# Walking a nanobody across an acidic patch on acyl carrier protein

The target is an acyl carrier protein from Rhodospirillales, possibly one domain of a longer sequence. Proteins of this family carry growing acyl chains during fatty acid synthesis. The binder is a nanobody, a single antibody domain that touches its target mainly through three loops, CDR1, CDR2 and CDR3. Every structure and every binding outcome here is computed, not measured, so each effect on binding is a prediction. Numbering runs sequentially along each chain shown, not by an antibody scheme.

Target sequence: MVQKTKAAETPELSQEDIQKIKKIIIERVWVDENEIIPEASLKDDLDFDSLDFIELIMVLEKDFRIHIDNEEMEDIQTVADLYEAVSIRLAQK

Starting nanobody: EVQLVESGGGLVQAGGSLRLSCAASGFNIGNHRTTWYRQAPGKEREWVAAISSGGHPRYADSVKGRFTISRDNSKNTVYLQMNSLKPEDTAVYYCNVKRKLFLGGYEQYWGQGTQVTVSS

Computed backbone of the complex, before any changes:
Amino acid sequence: MVQKTKAAETPELSQEDIQKIKKIIIERVWVDENEIIPEASLKDDLDFDSLDFIELIMVLEKDFRIHIDNEEMEDIQTVADLYEAVSIRLAQK
Amino acid sequence: EVQLVESGGGLVQAGGSLRLSCAASGFNIGNHRTTWYRQAPGKEREWVAAISSGGHPRYADSVKGRFTISRDNSKNTVYLQMNSLKPEDTAVYYCNVKRKLFLGGYEQYWGQGTQVTVSS
């Protein structure tokens, strides 16, 4: 039995969109792409501080033309959570 | 003035253990991300393990459960404890530290590497 991550259960983002999100993450916090896995914690595994997270959200909102409100931001802790938030908002456009 | 010096490599039989050290000088290694990479002859450099600025370790699948990364701020040193070594672990091991710059961007520092050779 394999325990799935949240990313395996979220609406599918295109590979192009996933790569765009990963590139934005790397530009903010300088991690290796191999570390950007669905279960990785933005804060604990990828070294995001509060400013890094807010800047990440702002860039994603601009690049994807979506809005992520404060309540949604509180629920985003992992890469999988981030993918889910973006995917849901893209589906609502 | 900034240096990273790896040590602790050597020749070891399969199933053996080694502890690598990455000693920093010219800056405090705490509060920075330290990563171990390895490179075998003819292969690309491979990410092995990292310890985040806050001290959270991550491992490549190929070493998970056998290797442990740790940091001792009082000695300004990051360690890689390597247990149950396999011939496939034979490589030059490098440590890398990434430091976030005040005005944006980052610097990174590399050590010279330490050879690990695991015989069958």
């Amino acid at each position: 039995m394999v325990q799935k991550t949240k990313a395996a259960e979220t609406p599918e983002l295109s590979q192009e969109d996933i790569q765009k999100i990963k590139k934005i993450i790397i530009e903010r916090v300088w991690v290796d792409e191999n570390e950007i896995i669905p279960e990785a914690s933005l804060k604990d595994d990828l070294d995001f501080d509060s400013l890094d997270f807010i800047e990440l959200i702002m860039v994603l909102e601009k690049d994807f033309r979506i809005h992520i409100d404060n309540e949604e931001m509180e629920d985003i802790q992992t890469v999988a959570d981030l993918y889910e938030a973006v995917s849901i908002r893209l589906a609502q456009k | 003035e900034v240096q990273l010096v790896e040590s602790g490599g050597g020749l070891v039989q399969a199933g053996g253990s080694l502890r690598l050290s990455c000693a920093a000088s010219g800056f405090n290694i705490g509060n920075h991300r330290t990563t171990w990479y390895r490179q075998a002859p003819g292969k690309e450099r491979e990410w092995v393990a990292a310890i985040s600025s806050g001290g959270h370790p991550r491992y490549a699948d190929s070493v998970k459960g056998r290797f442990t990364i740790s940091r001792d701020n009082s000695k300004n040193t990051v360690y890689l404890q390597m247990n149950s070594l396999k011939p496939e672990d034979t490589a030059v091991y490098y440590c890398n530290v990434k430091r976030k710059l005040f005005l944006g961007g980052y610097e990174q520092y590399w050590g010279q590497g330490t050879q690990v050779t695991v015989s069958s």

## The site

The site on the target is rich in acid: Asp32, Glu35, Glu39, Asp44, Asp45, Asp47 and Asp52 all lie in it. Trp30, Val31 and Ile37 add greasy surface, and Lys43 adds a positive charge.

In the starting model, the binder's Arg33 (CDR1) forms salt bridges with the target's Glu35 and Asp47. From CDR2, Ser52 hydrogen-bonds to the backbone of Asp44, Ser53 hydrogen-bonds to Asp47, and Arg58 lies against Ile37 and Asp45. From CDR3, Lys98 and Tyr106 rest on Trp30, while Lys100 forms a salt bridge with Asp52. This design is the first running best, and each mutant below is compared with whichever design holds that place.

## Ser52 to Arg, Gly54 to Glu, Lys100 to Ser

After Ser52 to Arg, Gly54 to Glu and Lys100 to Ser, the binder is predicted to hold on to the target far more loosely than the running best does, so the starting design stays. Ser52 had bonded to the backbone of Asp44, Gly54 had made only slight contact with Asp47, and Lys100 had paired with Asp52. The model cannot place the new side chains dependably. Losing a positive charge and adding a negative one probably suits this acidic surface badly, but the edits cannot be separated.

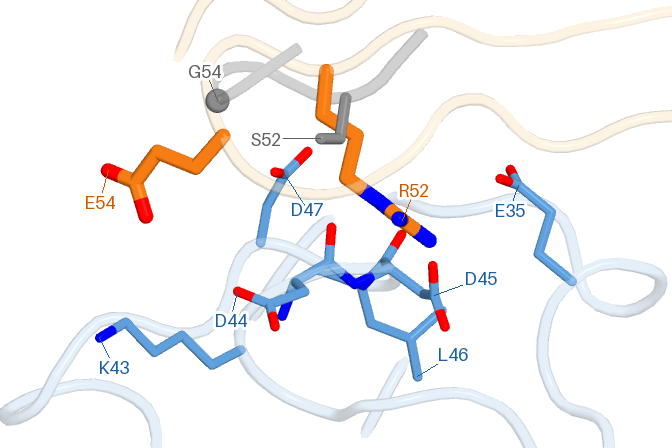
Ser52 to Arg and Gly54 to Glu laid onto the earlier design's pose, with the old side chains gray, the new ones orange, and target residues Glu35, Lys43, Asp44, Asp45, Leu46 and Asp47 blue. Dashes in these pictures mark polar contacts in a single prediction; the text counts only contacts that most of the models share.

## Gly54 to Arg

For the Gly54 to Arg mutant, the predicted binding affinity improves, and the edit is carried forward. Glycine has no side chain to offer in CDR2. Arg54 forms a salt bridge with the target's Asp44, hydrogen-bonds to the backbone of Lys43 and lies against both residues. The likely reason is charge: a positive side chain now meets an acid.

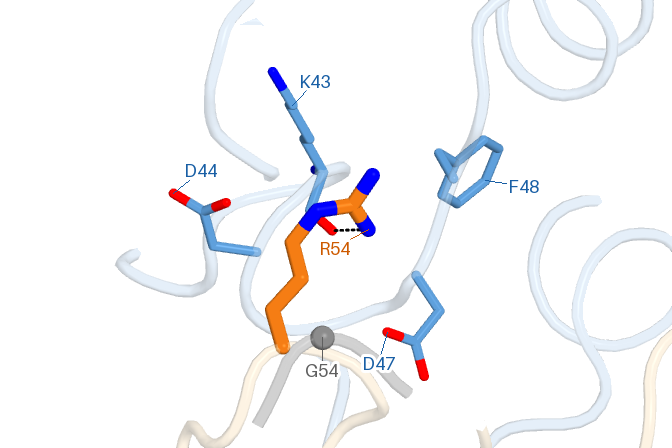
Gly54 to Arg, with target residues Lys43, Asp44, Asp47 and Phe48.

## Lys100 to Asn

It is through Lys100 to Asn that the binder is modified, and its predicted affinity for the target falls steeply; the edit is dropped. In the running best, Lys100 of CDR3 forms salt bridges with the target's Asp49 and Asp52. Asparagine is polar but uncharged, so it cannot replace them, which probably accounts for much of the loss. Its own position is not modelled reliably.

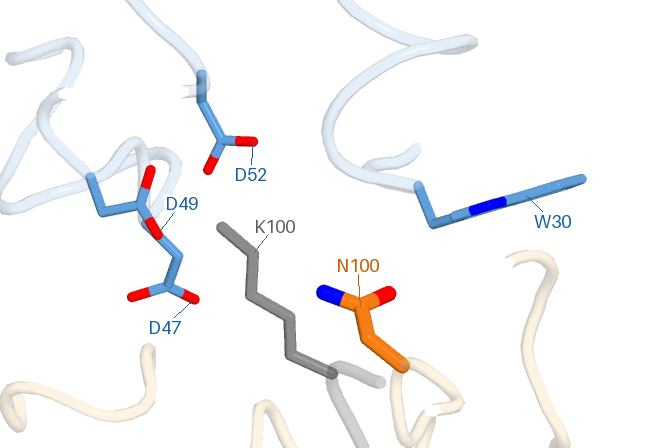
Lys100 to Asn, with target residues Trp30, Asp47, Asp49 and Asp52.

## Ser52 to His

If Ser52 to His is made, the binder is expected to bind the target much worse, so serine stays. Ser52 hydrogen-bonds to the backbone of the target's Asp44 and touches Asp45. Histidine is also polar but considerably larger, and the model finds no trustworthy place for it. Size is a plausible culprit, though the contacts cannot confirm it.

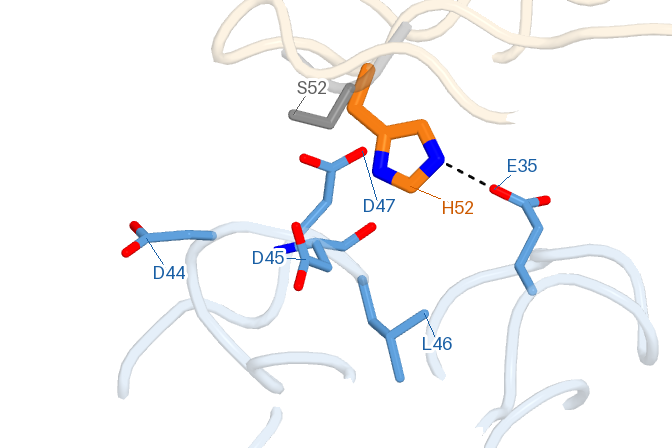
Ser52 to His, with target residues Glu35, Asp44, Asp45, Leu46 and Asp47.

## Arg54 to Lys, Lys100 to Gln, Tyr106 to Ile

The binder is altered by Arg54 to Lys, Lys100 to Gln and Tyr106 to Ile. Its predicted grip on the target is thereby loosened, and the running best is unchanged. Lys54 still lies against the target's Asp44 but loses the salt bridge and the contacts with Lys43. Gln100 finds no lasting partner where Lys100 had paired with Asp49 and Asp52. Ile106 still rests on Trp30 but no longer on Val29. The lost charge pairing probably matters, yet the mutant does not show which edit costs most.

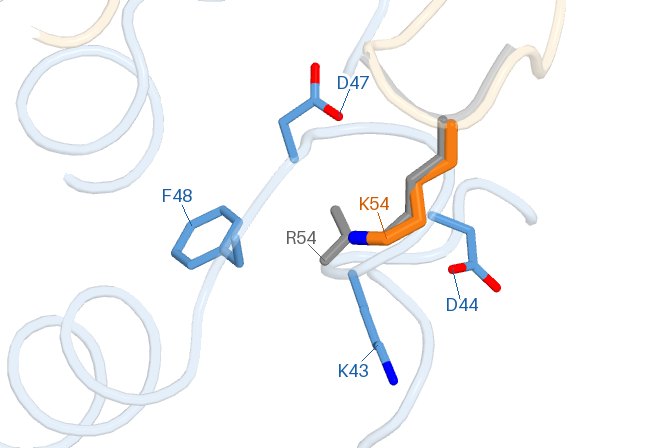
Arg54 to Lys, with target residues Lys43, Asp44, Asp47 and Phe48.

## Ser52 to Gly, Ser53 to Tyr, Arg58 to Val

Engagement of the target by the Ser52 to Gly, Ser53 to Tyr, Arg58 to Val mutant is predicted to wane, and none of these CDR2 edits is kept. Gly52 has no side chain with which to bond to the backbone of the target's Asp44. Tyr53 keeps its backbone hydrogen bond to Asp47 and leans on that residue, but the serine's side-chain bond is gone. Val58 touches Asp45 instead of Ile37. Elsewhere, the binder's Tyr37 loses its contacts with Asp32. Lost polar contacts may explain the decline, but no single edit can be blamed.

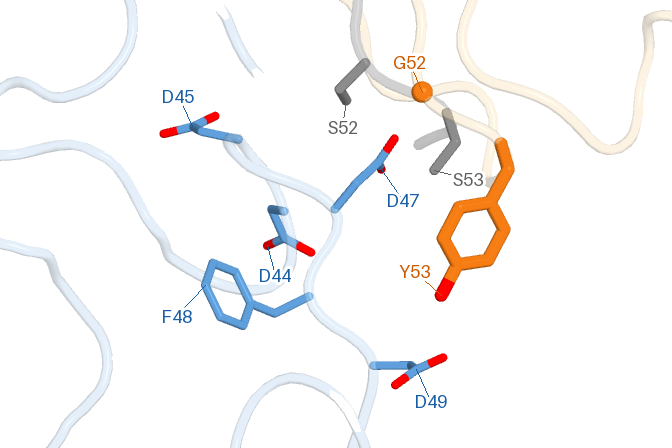
Ser53 to Tyr and Ser52 to Gly, with target residues Asp44, Asp45, Asp47, Phe48 and Asp49.

## Arg58 to Leu

After Arg58 to Leu, the binder is predicted to hold on to the target more tightly than the running best does, and leucine is carried forward. Arg58, late in CDR2, had rested on the target's Ile37. Leu58 lies against Glu35 and Asp45 instead, and the binder's Trp47 gains a hydrogen bond to Glu35. Arginine had no salt bridge here, so giving up its charge probably costs little.

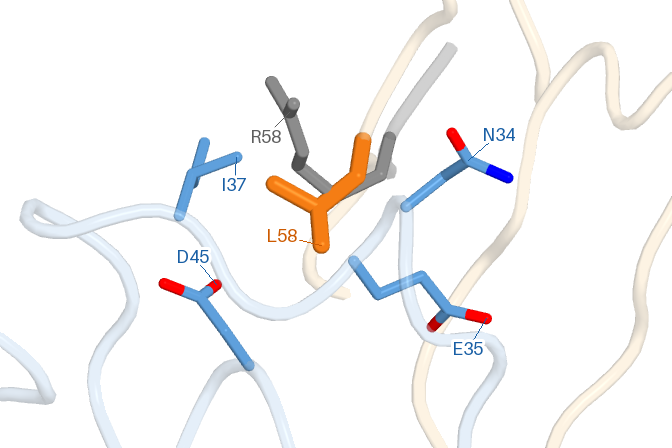
Arg58 to Leu, with target residues Asn34, Glu35, Ile37 and Asp45.

## Ser52 to Arg, alone

For the Ser52 to Arg mutant, the predicted binding affinity declines sharply, and serine stays. This edit appeared earlier in a group; here it stands by itself. The serine's bond to the backbone of the target's Asp44 and its contact with Asp45 are at stake, and the arginine has no dependable modelled position. Positive charge alone evidently does not rescue this spot in the model, and the side chain's bulk may be the problem.

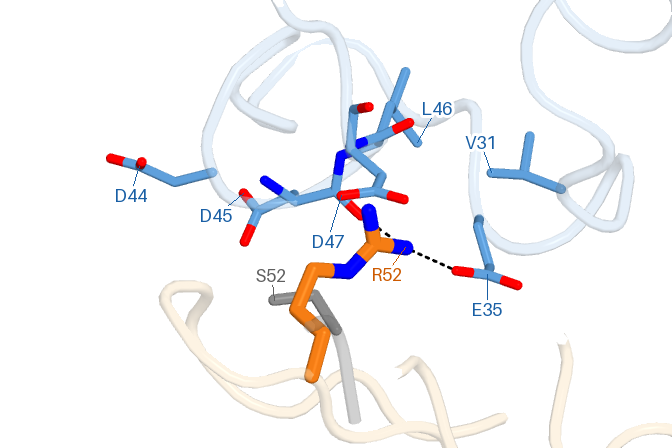
Ser52 to Arg, with target residues Val31, Glu35, Asp44, Asp45, Leu46 and Asp47.

## Arg33 to Leu, Ser52 to Asp

It is through Arg33 to Leu and Ser52 to Asp that the binder is modified, and its predicted affinity for the target falls heavily; neither edit is kept. Arg33 had formed salt bridges with the target's Glu35 and Asp47, bonded to the backbone of Asp45 and touched Val31. Leucine cannot form salt bridges, and Asp52 puts a negative charge near the target's acids. Both changes probably hurt, but their shares are unknown, and neither new side chain is placed reliably.

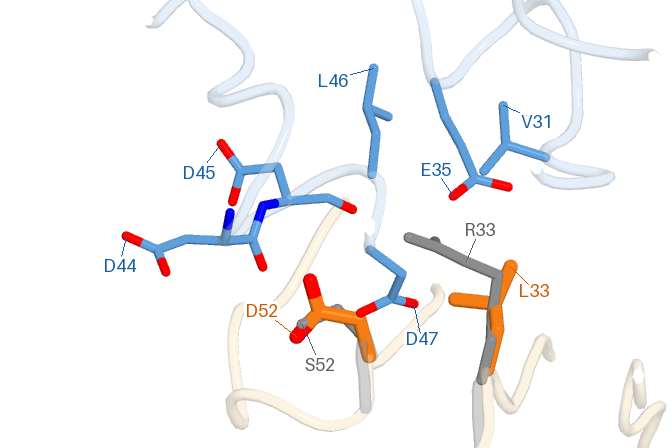
Arg33 to Leu and Ser52 to Asp laid onto the earlier design's pose, with target residues Val31, Glu35, Asp44, Asp45, Leu46 and Asp47.

## Arg33 to Ala

If Arg33 to Ala is made, the binder is predicted to bind the target worse, so arginine stays. Ala33 makes only marginal contact with the target's Asp47, where Arg33 had paired with Asp47 and Glu35. The binder's Trp47 also loses its hydrogen bond to Glu35, while Arg54 gains one to the backbone of Lys43. The missing charge is the likeliest reason for the decline.

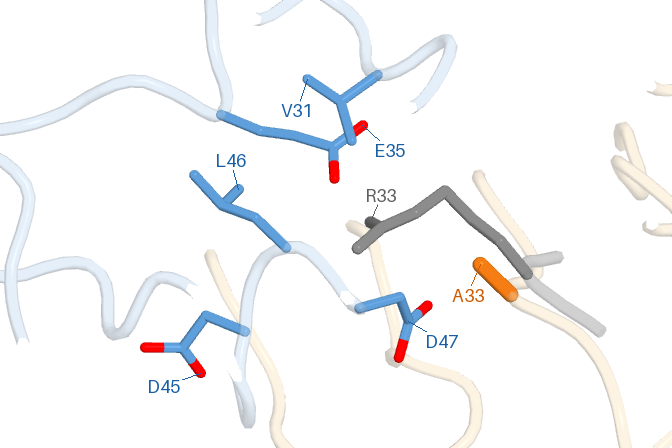
Arg33 to Ala, with target residues Val31, Glu35, Asp45, Leu46 and Asp47.

## Ser53 to Lys, Arg54 to Lys, Lys98 to Tyr

The binder is altered by Ser53 to Lys, Arg54 to Lys and Lys98 to Tyr. Its predicted grip on the target is thereby loosened greatly, and all three edits are dropped. Lys53 keeps the backbone bond to the target's Asp47 but not the serine's side-chain bond. Lys54 keeps the salt bridge with Asp44, and Tyr98 still rests on Trp30. Trp47 loses its bond to Glu35. So much contact survives that the size of the drop remains largely unexplained.

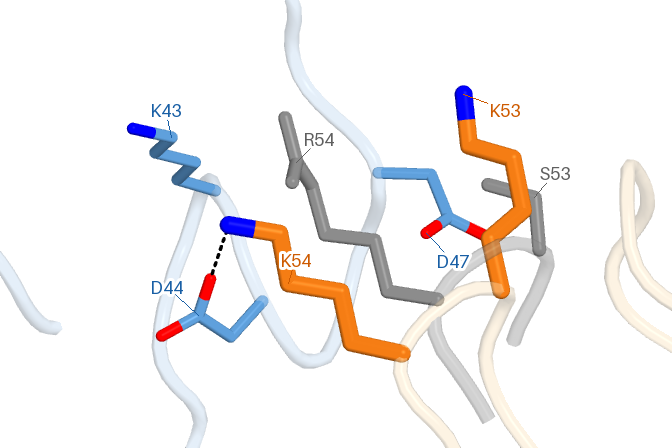
Arg54 to Lys and Ser53 to Lys, with target residues Lys43, Asp44 and Asp47.

## His56 to Gly

Engagement of the target by the His56 to Gly mutant persists essentially unchanged in the prediction, and the running best keeps its histidine. His56, in CDR2, had rested on the target's Asp44. Gly56 only grazes Asp44 and Asp45, while the neighboring Leu58 now reaches Ile37. That new contact may offset the lost one.

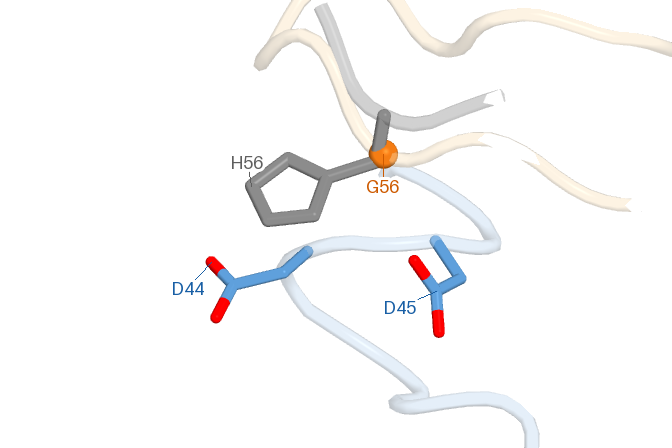
His56 to Gly, with target residues Asp44 and Asp45.

## Lys98 to Arg, Lys100 to Arg

After Lys98 to Arg and Lys100 to Arg, the binder is predicted to hold on to the target more tightly than the running best does, and both CDR3 edits are carried forward. Arg98 hydrogen-bonds to the backbone of the target's Trp30, where Lys98 had rested on that residue. Arg100 keeps the salt bridge with Asp52 but not the one with Asp49. Positive charge is preserved at both positions, though the contacts do not fully explain the gain or divide it between the edits.

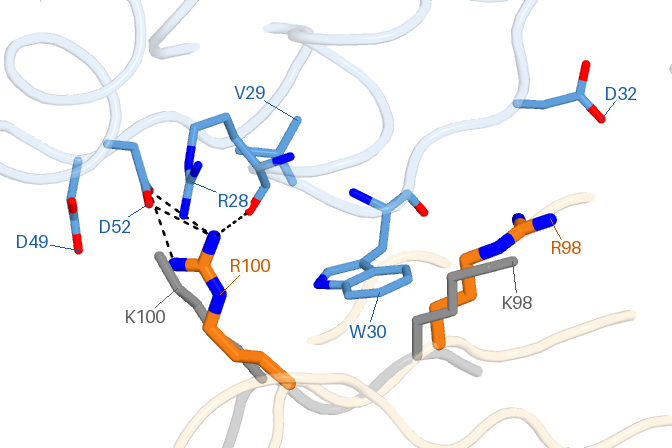
Lys100 to Arg and Lys98 to Arg, with target residues Arg28, Val29, Trp30, Asp32, Asp49 and Asp52.

## Asn31 to Asp, Leu103 to Ser

For the Asn31 to Asp, Leu103 to Ser mutant, the predicted binding affinity holds roughly steady, and the running best stays as it is. Position 31 is in CDR1 and position 103 in CDR3. Neither has a lasting contact with the target before or after, which probably explains the small effect.

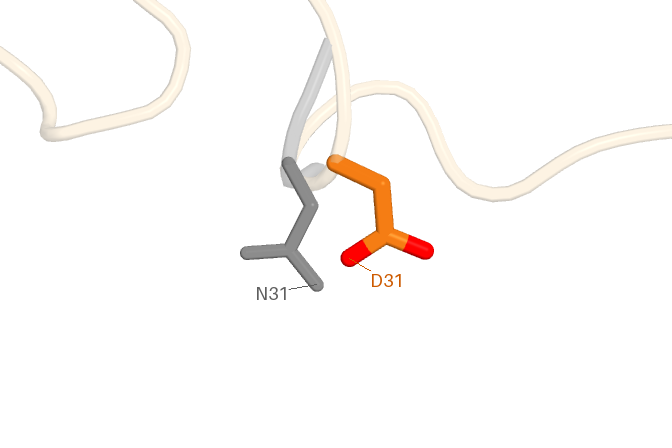
Asn31 to Asp, with no target residue close enough to be drawn.

## Arg54 to Phe

It is through Arg54 to Phe that the binder is modified, and its predicted affinity for the target falls far; arginine stays. Arg54 lies against the target's Lys43 and Asp44. Phe54 merely skims those residues and Asp47. A greasy ring probably suits this charged, polar spot poorly.

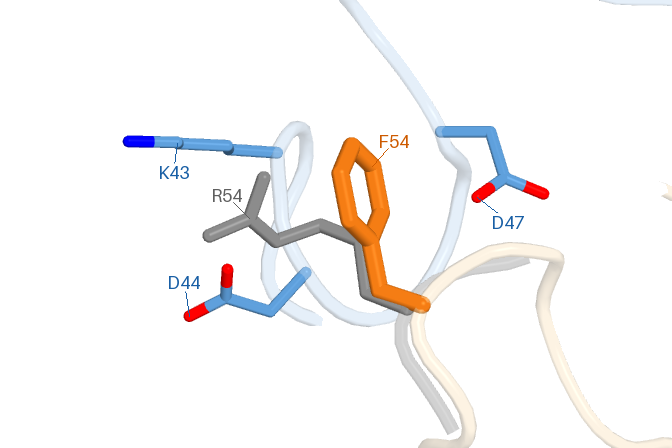
Arg54 to Phe, with target residues Lys43, Asp44 and Asp47.

## His56 to Gly, Pro57 to Ala, Tyr106 to Phe

If His56 to Gly, Pro57 to Ala and Tyr106 to Phe are made, the binder is predicted to bind the target better, and all three are carried forward. Gly56 and Ala57 make only faint contact with the target, while Phe106 still rests on Trp30, as the tyrosine did. Leu58 now also reaches Ile37 and Ala40, and this added greasy contact may help. Gly56 alone had little effect, but the shares of Ala57, Phe106 and the combination remain unresolved.

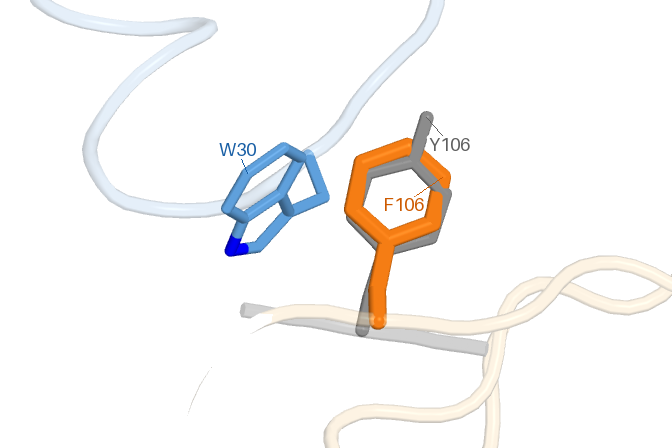
Tyr106 to Phe, with target residue Trp30.

## Arg98 to Glu

The binder is altered by Arg98 to Glu. Its predicted grip on the target is thereby loosened severely, and arginine stays. Arg98 had rested on the target's Trp30; Glu98 has no dependable modelled position. The edit replaces a positive charge with a negative one beside an acidic surface, so repulsion is a reasonable inference.

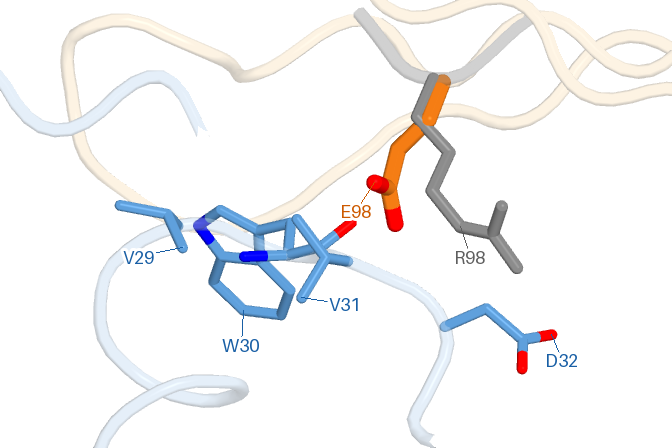
Arg98 to Glu laid onto the earlier design's pose, with target residues Val29, Trp30, Val31 and Asp32.

## The design that remains

The overall best is the mutant that added Gly56, Ala57 and Phe106 to the earlier Arg54, Leu58, Arg98 and Arg100. Its predicted affinity is far better than that of the starting design.

Final nanobody: EVQLVESGGGLVQAGGSLRLSCAASGFNIGNHRTTWYRQAPGKEREWVAAISSRGGALYADSVKGRFTISRDNSKNTVYLQMNSLKPEDTAVYYCNVRRRLFLGGFEQYWGQGTQVTVSS

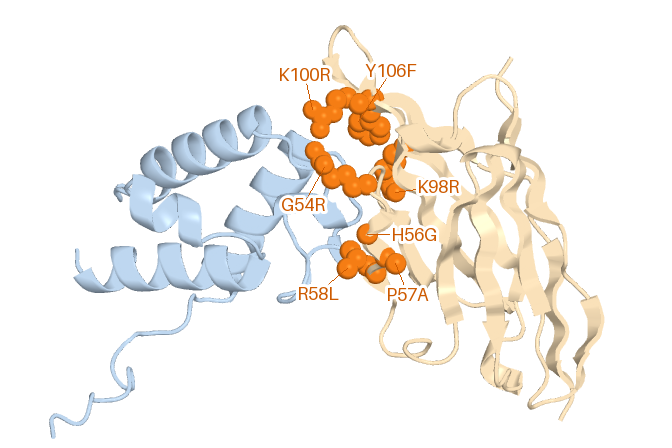
The whole final complex, with the target pale blue, the binder pale orange, and the side chains that differ from the start shown as orange spheres.

## What this target wants from a binder

The predictions favor positive charge placed where the target's acids can meet it. Arg33 is the CDR1 anchor, pairing with Glu35 and Asp47, and alanine there is predicted to weaken binding. Position 100 wants lysine or arginine facing Asp52; neutral asparagine alone is costly. Position 98, beside Trp30, also favors a positive side chain, and glutamate is the one to avoid. At 54, arginine is favored beside Asp44 and phenylalanine is not; lysine appeared only in weaker groups, so its own effect is unclear.

Charge is not the answer everywhere. Position 52 favors small, polar serine, bonded to the backbone of Asp44; arginine and histidine each cost a great deal alone. Serine at 53 also looks worth keeping for its bonds to Asp47, although its replacements were tried only in groups. Position 58 favors leucine, which reaches Ile37 and Ala40 in the final model; valine appeared only in a weaker group.

At 106, an aromatic side chain against Trp30 seems a sensible choice, but no edit there was tested alone. Position 56 tolerates glycine, and the joint change at 31 and 103, away from the target, matters little. The predictions favor spending edits where side chains meet the target, matching charge to its acids and keeping small residues where space appears limited.